# Side-chain replacements in a minibinder against a Thiothrix DUF4279 protein

The target is a DUF4279 domain-containing protein from Thiothrix. Its binding site spans several β-strands, their adjoining loops and a short helical segment near the C-terminus of the sequence shown.

Target sequence: MKIHPYLNTDLDLVAGRDLTLLVRALEASGLYSLHAGVGDDGNWYATLEVNEVADEALHLHQPELTIVVILDAIEALDASARAIWDACTTKTLDIGYQCGGLRSRNGLTNPTLTRLTALGMDVTISLYPCEPDNIAESVPQPL

Starting minibinder, 91 residues: EPRVRVETRERARELAAGYVPRDKVRFRAPNGRRFRVPPLDRSDGTVLVRAFPLDGPGDDSPVAVAISDRSLDPEAVRALLESPAFRELVR

The two are predicted to dock like this:
Amino acid sequence: MKIHPYLNTDLDLVAGRDLTLLVRALEASGLYSLHAGVGDDGNWYATLEVNEVADEALHLHQPELTIVVILDAIEALDASARAIWDACTTKTLDIGYQCGGLRSRNGLTNPTLTRLTALGMDVTISLYPCEPDNIAESVPQPL
Amino acid sequence: EPRVRVETRERARELAAGYVPRDKVRFRAPNGRRFRVPPLDRSDGTVLVRAFPLDGPGDDSPVAVAISDRSLDPEAVRALLESPAFRELVR
Repeated sequence: MKIHPYLNTDLDLVAGRDLTLLVRALEASGLYSLHAGVGDDGNWYATLEVNEVADEALHLHQPELTIVVILDAIEALDASARAIWDACTTKTLDIGYQCGGLRSRNGLTNPTLTRLTALGMDVTISLYPCEPDNIAESVPQPL
Repeated sequence: EPRVRVETRERARELAAGYVPRDKVRFRAPNGRRFRVPPLDRSDGTVLVRAFPLDGPGDDSPVAVAISDRSLDPEAVRALLESPAFRELVR
């Protein structure tokens, strides 16, 4: 069975200040937070994603479509939330793929790259192994 | 020894208080469901692992949660994914 290799795209944030107002503003714009809080190292962390259920076919195959939704949410921030965004020490899109499925070619267009740069964002690609190291073969039999 | 149990997303967020994200593990299970498993660390060496389904409804989706002592390293996250409770969750 062939499966599309794209998994999802996360927005990862780290700051030296409280992220609560920023996270709530992003949630009000349709993002969903998986984690938001202060670590015992004193840094504030947040991980957000797009709820892709409503448009699954498009978002599951094209990271740029998910990225545009995230960019729209960030660009809609009011001044107080934007000040917190600007203070983040990490502003990263983490694009996840799993090998072993269908061929995948994903790119980011120049307009998207321009928006990312304007917002001070980084892009990371996380590529997970297809079979022997990861999933079906590493799962033990139930007893 | 880590013990895996199933929690609500709200409870999983409460359990994560004070933890620092350290890594991400993402995969597609054999049944086609997608999962995210971010390990979280505390300064005392405790590790919290939460497995989130990516294709489930928001706060209503169940989450597998395990807490382990300081001996757990990043590759041991995969051993937690092999646990019986997590296997029931991905079925």

The target's strands present the acidic residues D10, D12, E49 and D94 alongside Y32, L34, H35, Y45 and Y128. Its C-terminal segment adds I135, A136, E137, V139 and P140.

All structures and effects on binding described here are computed predictions, not measurements. Each trial makes one replacement in the binder and is compared with the baseline, the best design up to that point.

## Trial 1: R87D

Binder R87, in helix 3, has no stable contact with the target. In the R87D variant, predicted recognition of the target is poorer, and the baseline stands. The aspartate makes no stable contact either, so local interactions do not explain the result. Reversing a positive charge may be unfavorable against this acidic target.

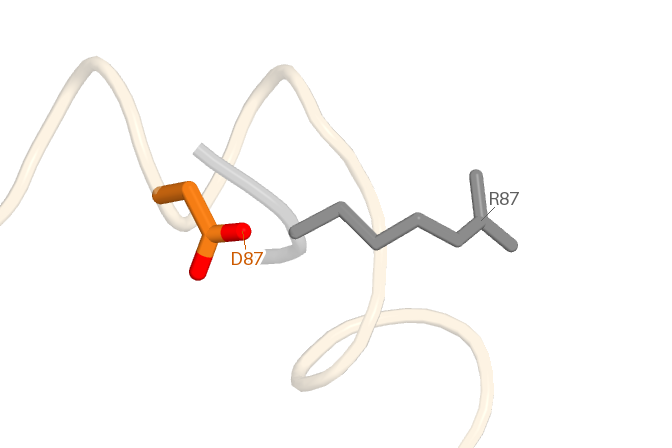
R87D, with the old binder laid onto the new pose, the old side chain gray and the new one orange; target residues, blue in close-ups, are too distant to appear here. Here and below, any dashes link polar atoms that lie close in one sampled model; the text goes by what most predictions agree on, which may be fewer bonds.

## Trial 2: R26V

Binder R26, in strand 2, forms salt bridges with target D10 and D94. It also hydrogen-bonds to target N8, S126, Y128 and the D94 backbone, and lies against Y128. With R26V, predicted affinity falls sharply, and arginine is retained. The variant cannot be placed on the target with confidence. A short, nonpolar valine presumably has no way to sustain the network organized by the guanidinium group.

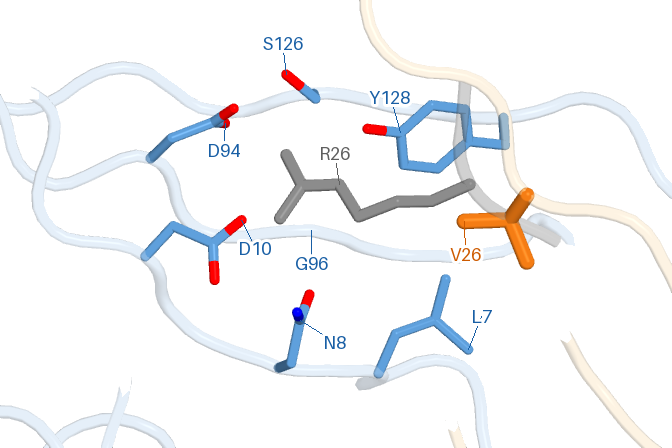
R26V with target L7, N8, D10, D94, G96, S126 and Y128.

## Trial 3: R28L

Binder R28, also in strand 2, rests against target I3 and L7 and hydrogen-bonds to the backbone of target H4 and Y6. Its own backbone bonds to target Q98. Introducing R28L gives a large decline in predicted binding, and the replacement is discarded. No reliable binding arrangement emerges. Leucine offers hydrocarbon surface but no side-chain hydrogen bonds, which suggests that arginine's reach and polar tip matter here.

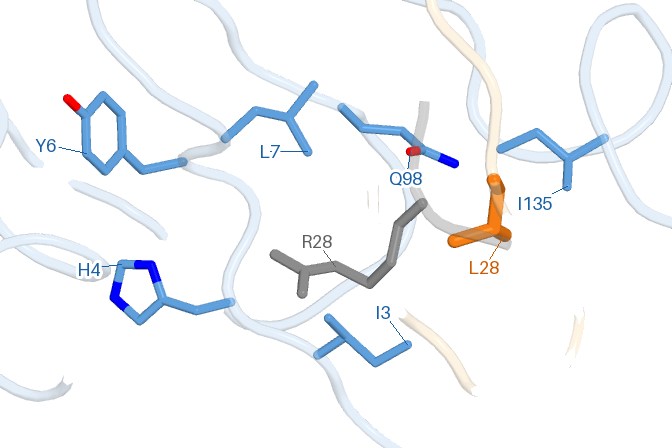
R28L laid onto the earlier design's pose, with target I3, H4, Y6, L7 and Q98.

## Trial 4: Y19K

Binder Y19 sits in a loop and only grazes target H35, V38 and G39. Y19K is expected to weaken binding greatly and is not kept. The variant's position on the target is uncertain, and such light contacts hardly account for the loss. The ring may help shape its loop, in which binder G18, V20 and P21 engage the target directly.

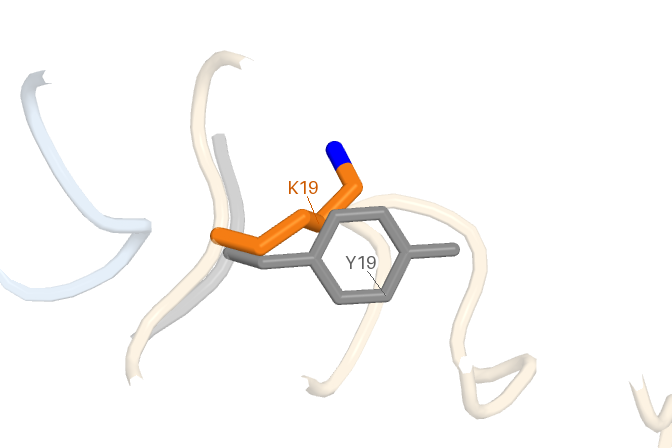
Y19K, with no target residue near enough to be drawn.

## Trial 5: V25I

Binder V25, in strand 2, makes marginal contact with target Y128. In the V25I variant, modelled recognition is better, and this design becomes the baseline. Isoleucine packs against target Y128 and V139, while binder R78 gains contact with target A136 and a salt bridge to target E137. The extra carbon probably fills a hydrophobic gap while preserving the β-branching that suits a strand.

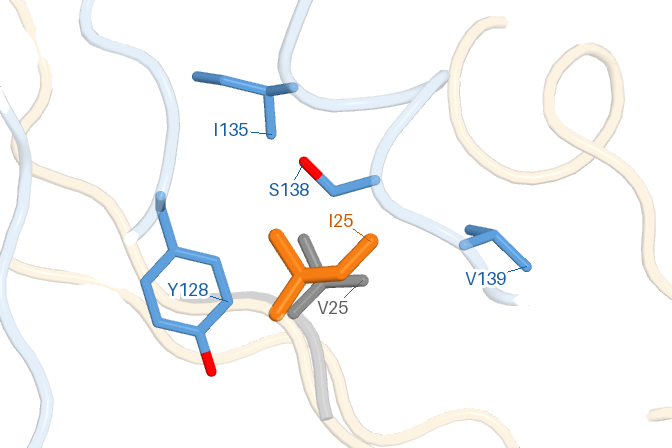
V25I with target Y128, I135, S138 and V139.

## Trial 6: L81R

Binder L81, in helix 2, lies against target I135. Predicted affinity worsens with L81R, so the V25I baseline stands. Arginine finds no lasting partner, and packing is also lost between binder F27 and target I135 and between binder I25 and target Y128. A charged group likely disturbs this nonpolar cluster, even though the target is acidic overall.

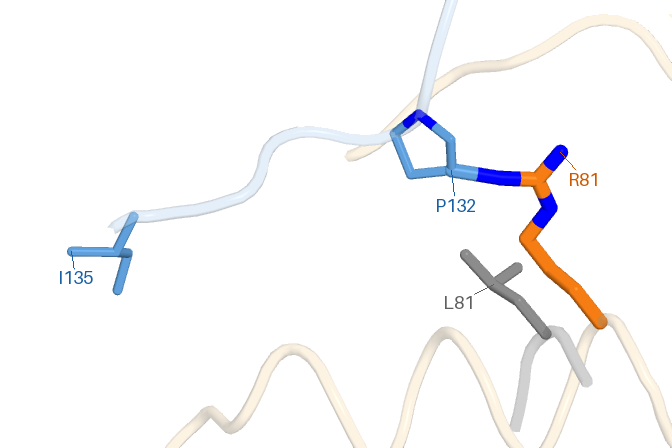
L81R with target P132 and I135.

## Trial 7: I25A

Binder I25 contacts target Y128 and V139 from strand 2. Introducing I25A produces a steep decline in computed binding, and isoleucine stays. The alanine variant has no dependable docked structure. The order at this position, isoleucine above valine and alanine far below isoleucine, is consistent with a need for enough nonpolar bulk to reach the target.

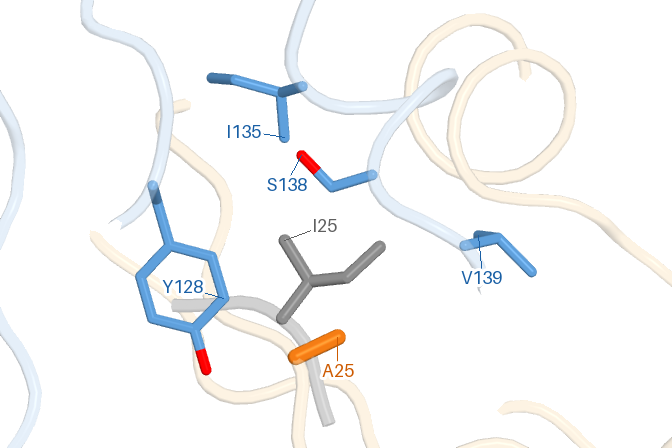
I25A laid onto the earlier design's pose, with target Y128, I135, S138 and V139.

## Trial 8: R36L

Binder R36, in strand 3, rests on target L34 and forms a salt bridge with target E49. R36L is expected to leave binding about as it is, and the baseline is unchanged. Leucine only brushes target D10, L34 and E49. Among other small rearrangements, binder L40 gains packing against target H35. The salt bridge may contribute little, or gains elsewhere may offset its loss.

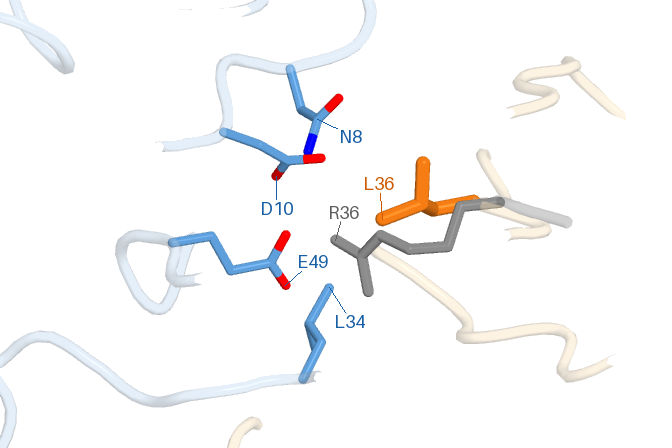
R36L with target N8, D10, L34 and E49.

## Trial 9: D23K

Binder D23, a loop residue, sits against target P140. In the D23K variant, predicted recognition is much poorer, and aspartate is retained. Lysine scarcely reaches target P140. Binder R28 loses its hydrogen bond to the target Y6 backbone, and binder P74 loses contact with target E137. Aspartate may help set the loop leading into strand 2, a role a long, positive side chain would fill poorly.

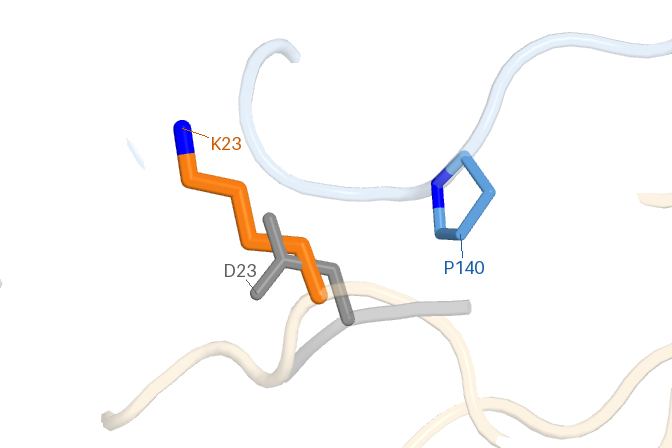
D23K with target P140.

## Trial 10: F52E

Binder F52, in strand 4, packs against target L34. Computed affinity drops markedly with F52E, which is set aside. Glutamate holds no stable contact, the binder shifts, and binder R13 loses its hydrogen bonds to target Y32 and the S33 backbone. The likely cause is the exchange of a hydrophobic contact for a carboxylate facing a nonpolar residue on an acidic surface.

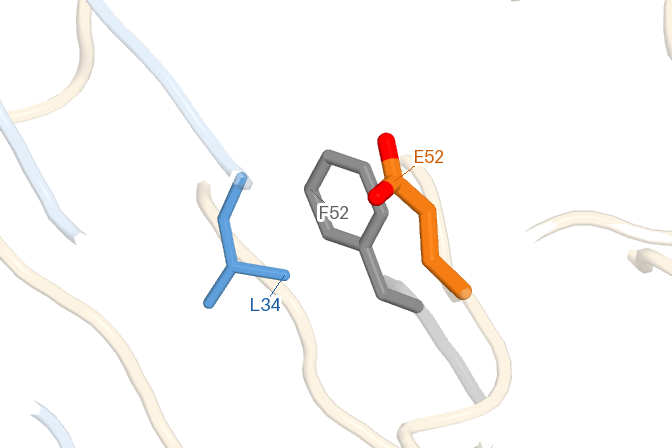
F52E with target L34.

## Trial 11: P74Y

Binder P74, in helix 2, meets target A136 and E137. Introducing P74Y brings a large decline in modelled binding, so proline remains. The complex is no longer predicted with confidence. Tyrosine may be too bulky for this close approach to the target's helix, or proline's rigidity may help position helix 2.

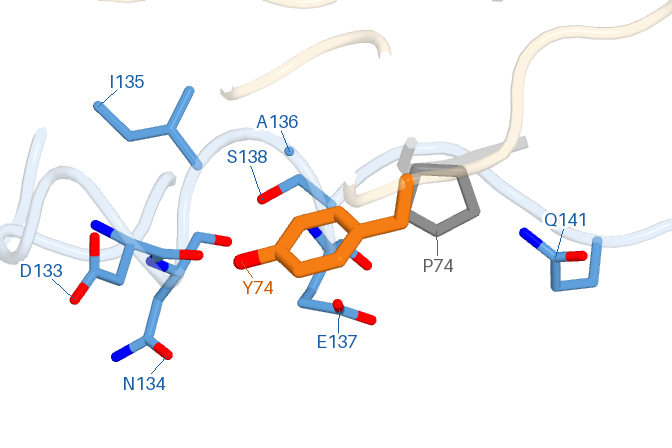
P74Y laid onto the earlier design's pose, with target D133 through S138 and Q141.

## Trial 12: L40H

Binder L40, in strand 3, lightly touches target H35. L40H is expected to weaken binding and is not carried forward. The new histidine does pack against target H35, as does binder P21, but binder R78 loses its salt bridge to target E137. The closer contact may not repay that loss or the cost of partly burying a polar ring.

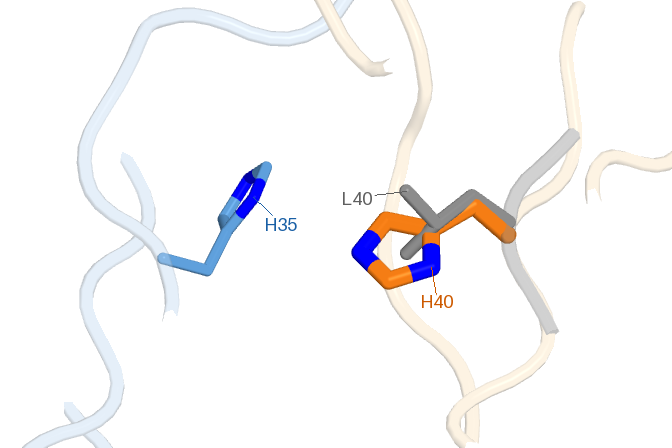
L40H with target H35.

## Trial 13: P38L

Binder P38, in strand 3, has no persistent target contact. In the P38L variant, predicted recognition is better, and the baseline now carries both V25I and P38L. Leucine just reaches target H35, and binder K24 gains packing against target D10. These modest changes may not be the whole explanation: replacing proline also restores a backbone NH and could let the strand adopt a more favorable shape.

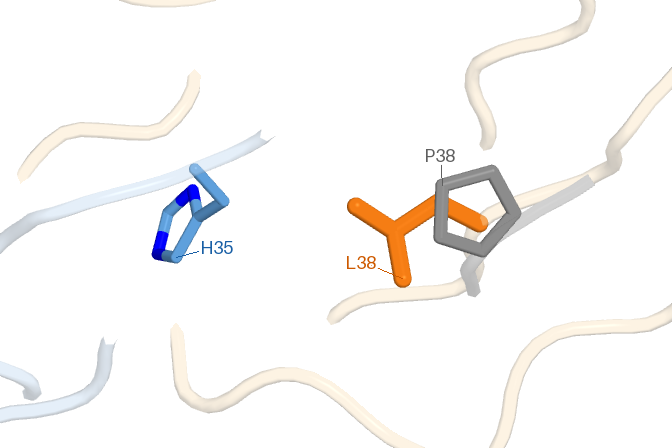
P38L with target H35.

## Trial 14: R13W

Binder R13, in helix 1, hydrogen-bonds to target Y32. Predicted affinity worsens with R13W, and arginine is kept. Tryptophan lies across target S33, L34 and H35, and binder L38 settles against target H35. The added packing apparently fails to make up for the lost hydrogen bond or positive charge.

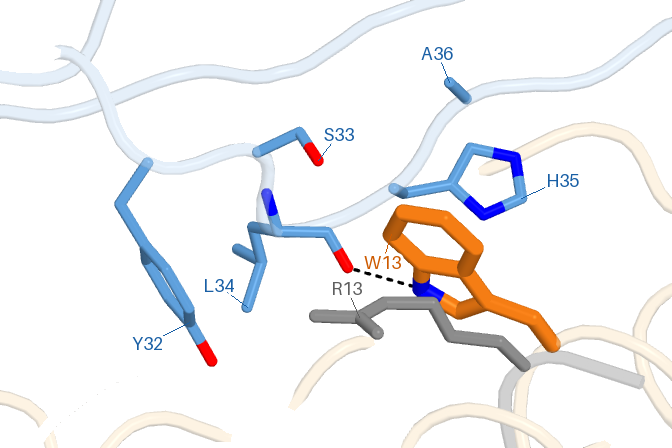
R13W with target Y32, S33, L34, H35 and A36.

## Trial 15: G56V

Binder G56 lies in a loop that skims target V53. Introducing G56V causes a pronounced decline in predicted binding, and the baseline holds. Valine makes no stable contact, and the binder moves on the target. Binder R26 loses its salt bridge to target D10, and binder I25 parts from target Y128. The loop may require backbone angles that glycine adopts easily and valine resists.

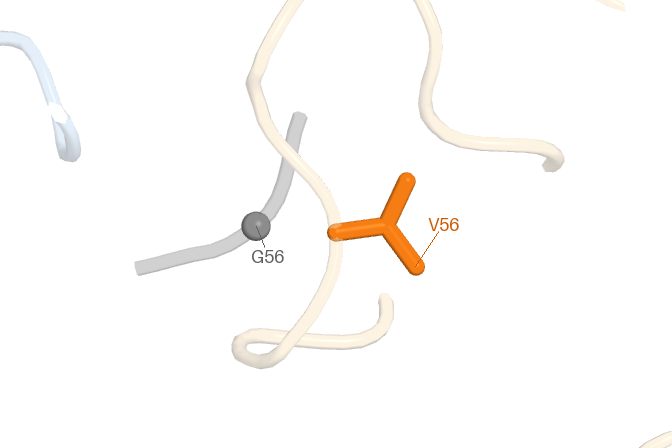
G56V, with no target residue near enough to be drawn.

## Trial 16: F27Y

Binder F27, in strand 2, rests against target I135. F27Y is expected to weaken binding, so phenylalanine stays. Tyrosine keeps no steady contact and the binder is displaced, with binder I25 leaving target Y128 and binder R28 losing its bond to the target Y6 backbone. The added hydroxyl probably fits poorly in this nonpolar environment.

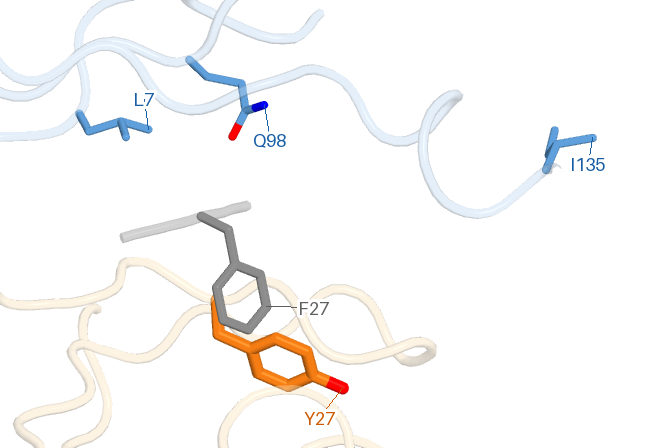
F27Y with target L7, Q98 and I135.

## Trial 17: N31F

Binder N31 is a loop residue without a consistent target contact. In the N31F variant, computed recognition is far poorer, and the replacement is dropped. Phenylalanine likewise finds no partner, and the small contact changes elsewhere do not explain so large an effect. Asparagine, which is common in turns, may support the loop between strands 2 and 3.

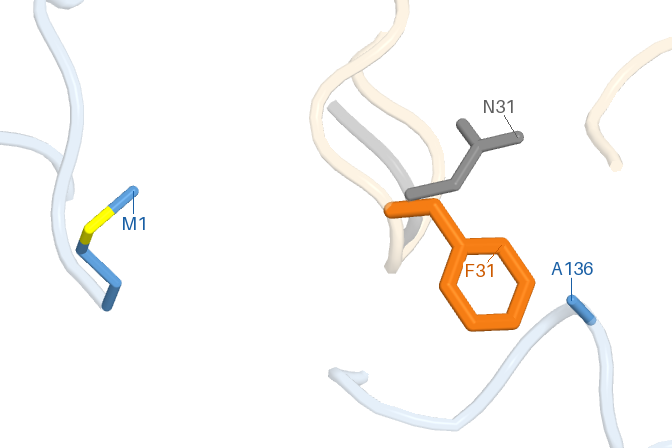
N31F with target M1 and A136.

## Trial 18: R9L

Binder R9, in helix 1, makes only glancing contact with target Y32 in the baseline. Predicted affinity is essentially maintained with R9L, which is not adopted. Leucine packs against target Y32, binder D59 gains hydrogen bonds to the same tyrosine, and binder R42 meets target D40. This position appears to tolerate either a charged or an aliphatic side chain.

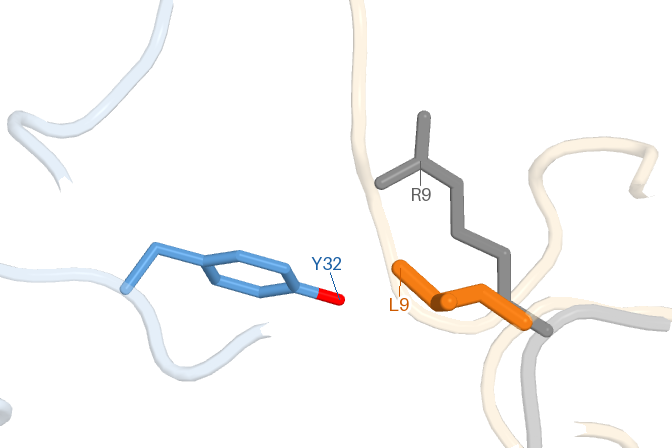
R9L with target Y32.

## Final design: V25I and P38L

The best design overall carries V25I and P38L. It is predicted to bind far better than the starting minibinder, and its interface is modelled with confidence.

Final sequence: EPRVRVETRERARELAAGYVPRDKIRFRAPNGRRFRVLPLDRSDGTVLVRAFPLDGPGDDSPVAVAISDRSLDPEAVRALLESPAFRELVR

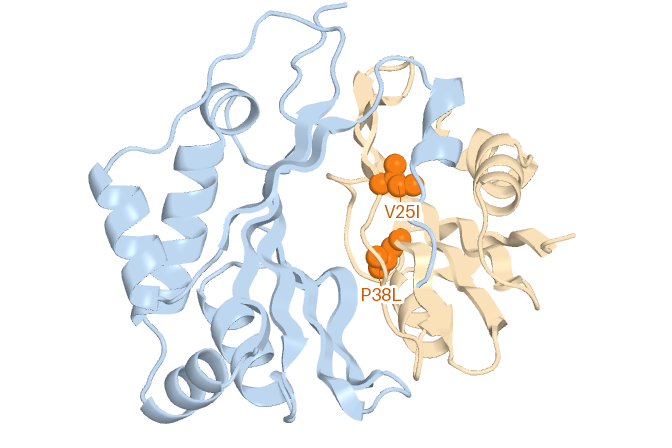
The whole final complex, with the target pale blue, the binder pale orange and the V25I and P38L side chains as orange spheres.

## What the predictions favor for this target

The predictions favor an interface built around binder strand 2, where polar and nonpolar side chains alternate. Arginine suits position 26, which reaches target D10 and D94, and position 28, which bonds to the target's N-terminal backbone. Binder K24 also pairs with the acidic patch, although no trial tests it.

The nonpolar contacts call for a close fit. Favored binder residues are isoleucine at 25 against target Y128 and V139, phenylalanine at 27 and leucine at 81 against target I135, and phenylalanine at 52 against target L34. Leucine is preferred to proline at binder position 38 and to histidine at 40, and arginine is preferred to tryptophan at 13. Positions 9 and 36 accept either arginine or leucine.

The predictions disfavor truncating binder position 25, exchanging the strand 2 arginines for aliphatic residues, and putting charge or a hydroxyl into the nonpolar contacts. Added positive charge is no general remedy, despite the target's acidity. Binder Y19, D23, N31, G56 and P74 are also best preserved: they may hold the binder in shape, and the replacement tried at each carries a large predicted cost even where direct contact is slight or absent.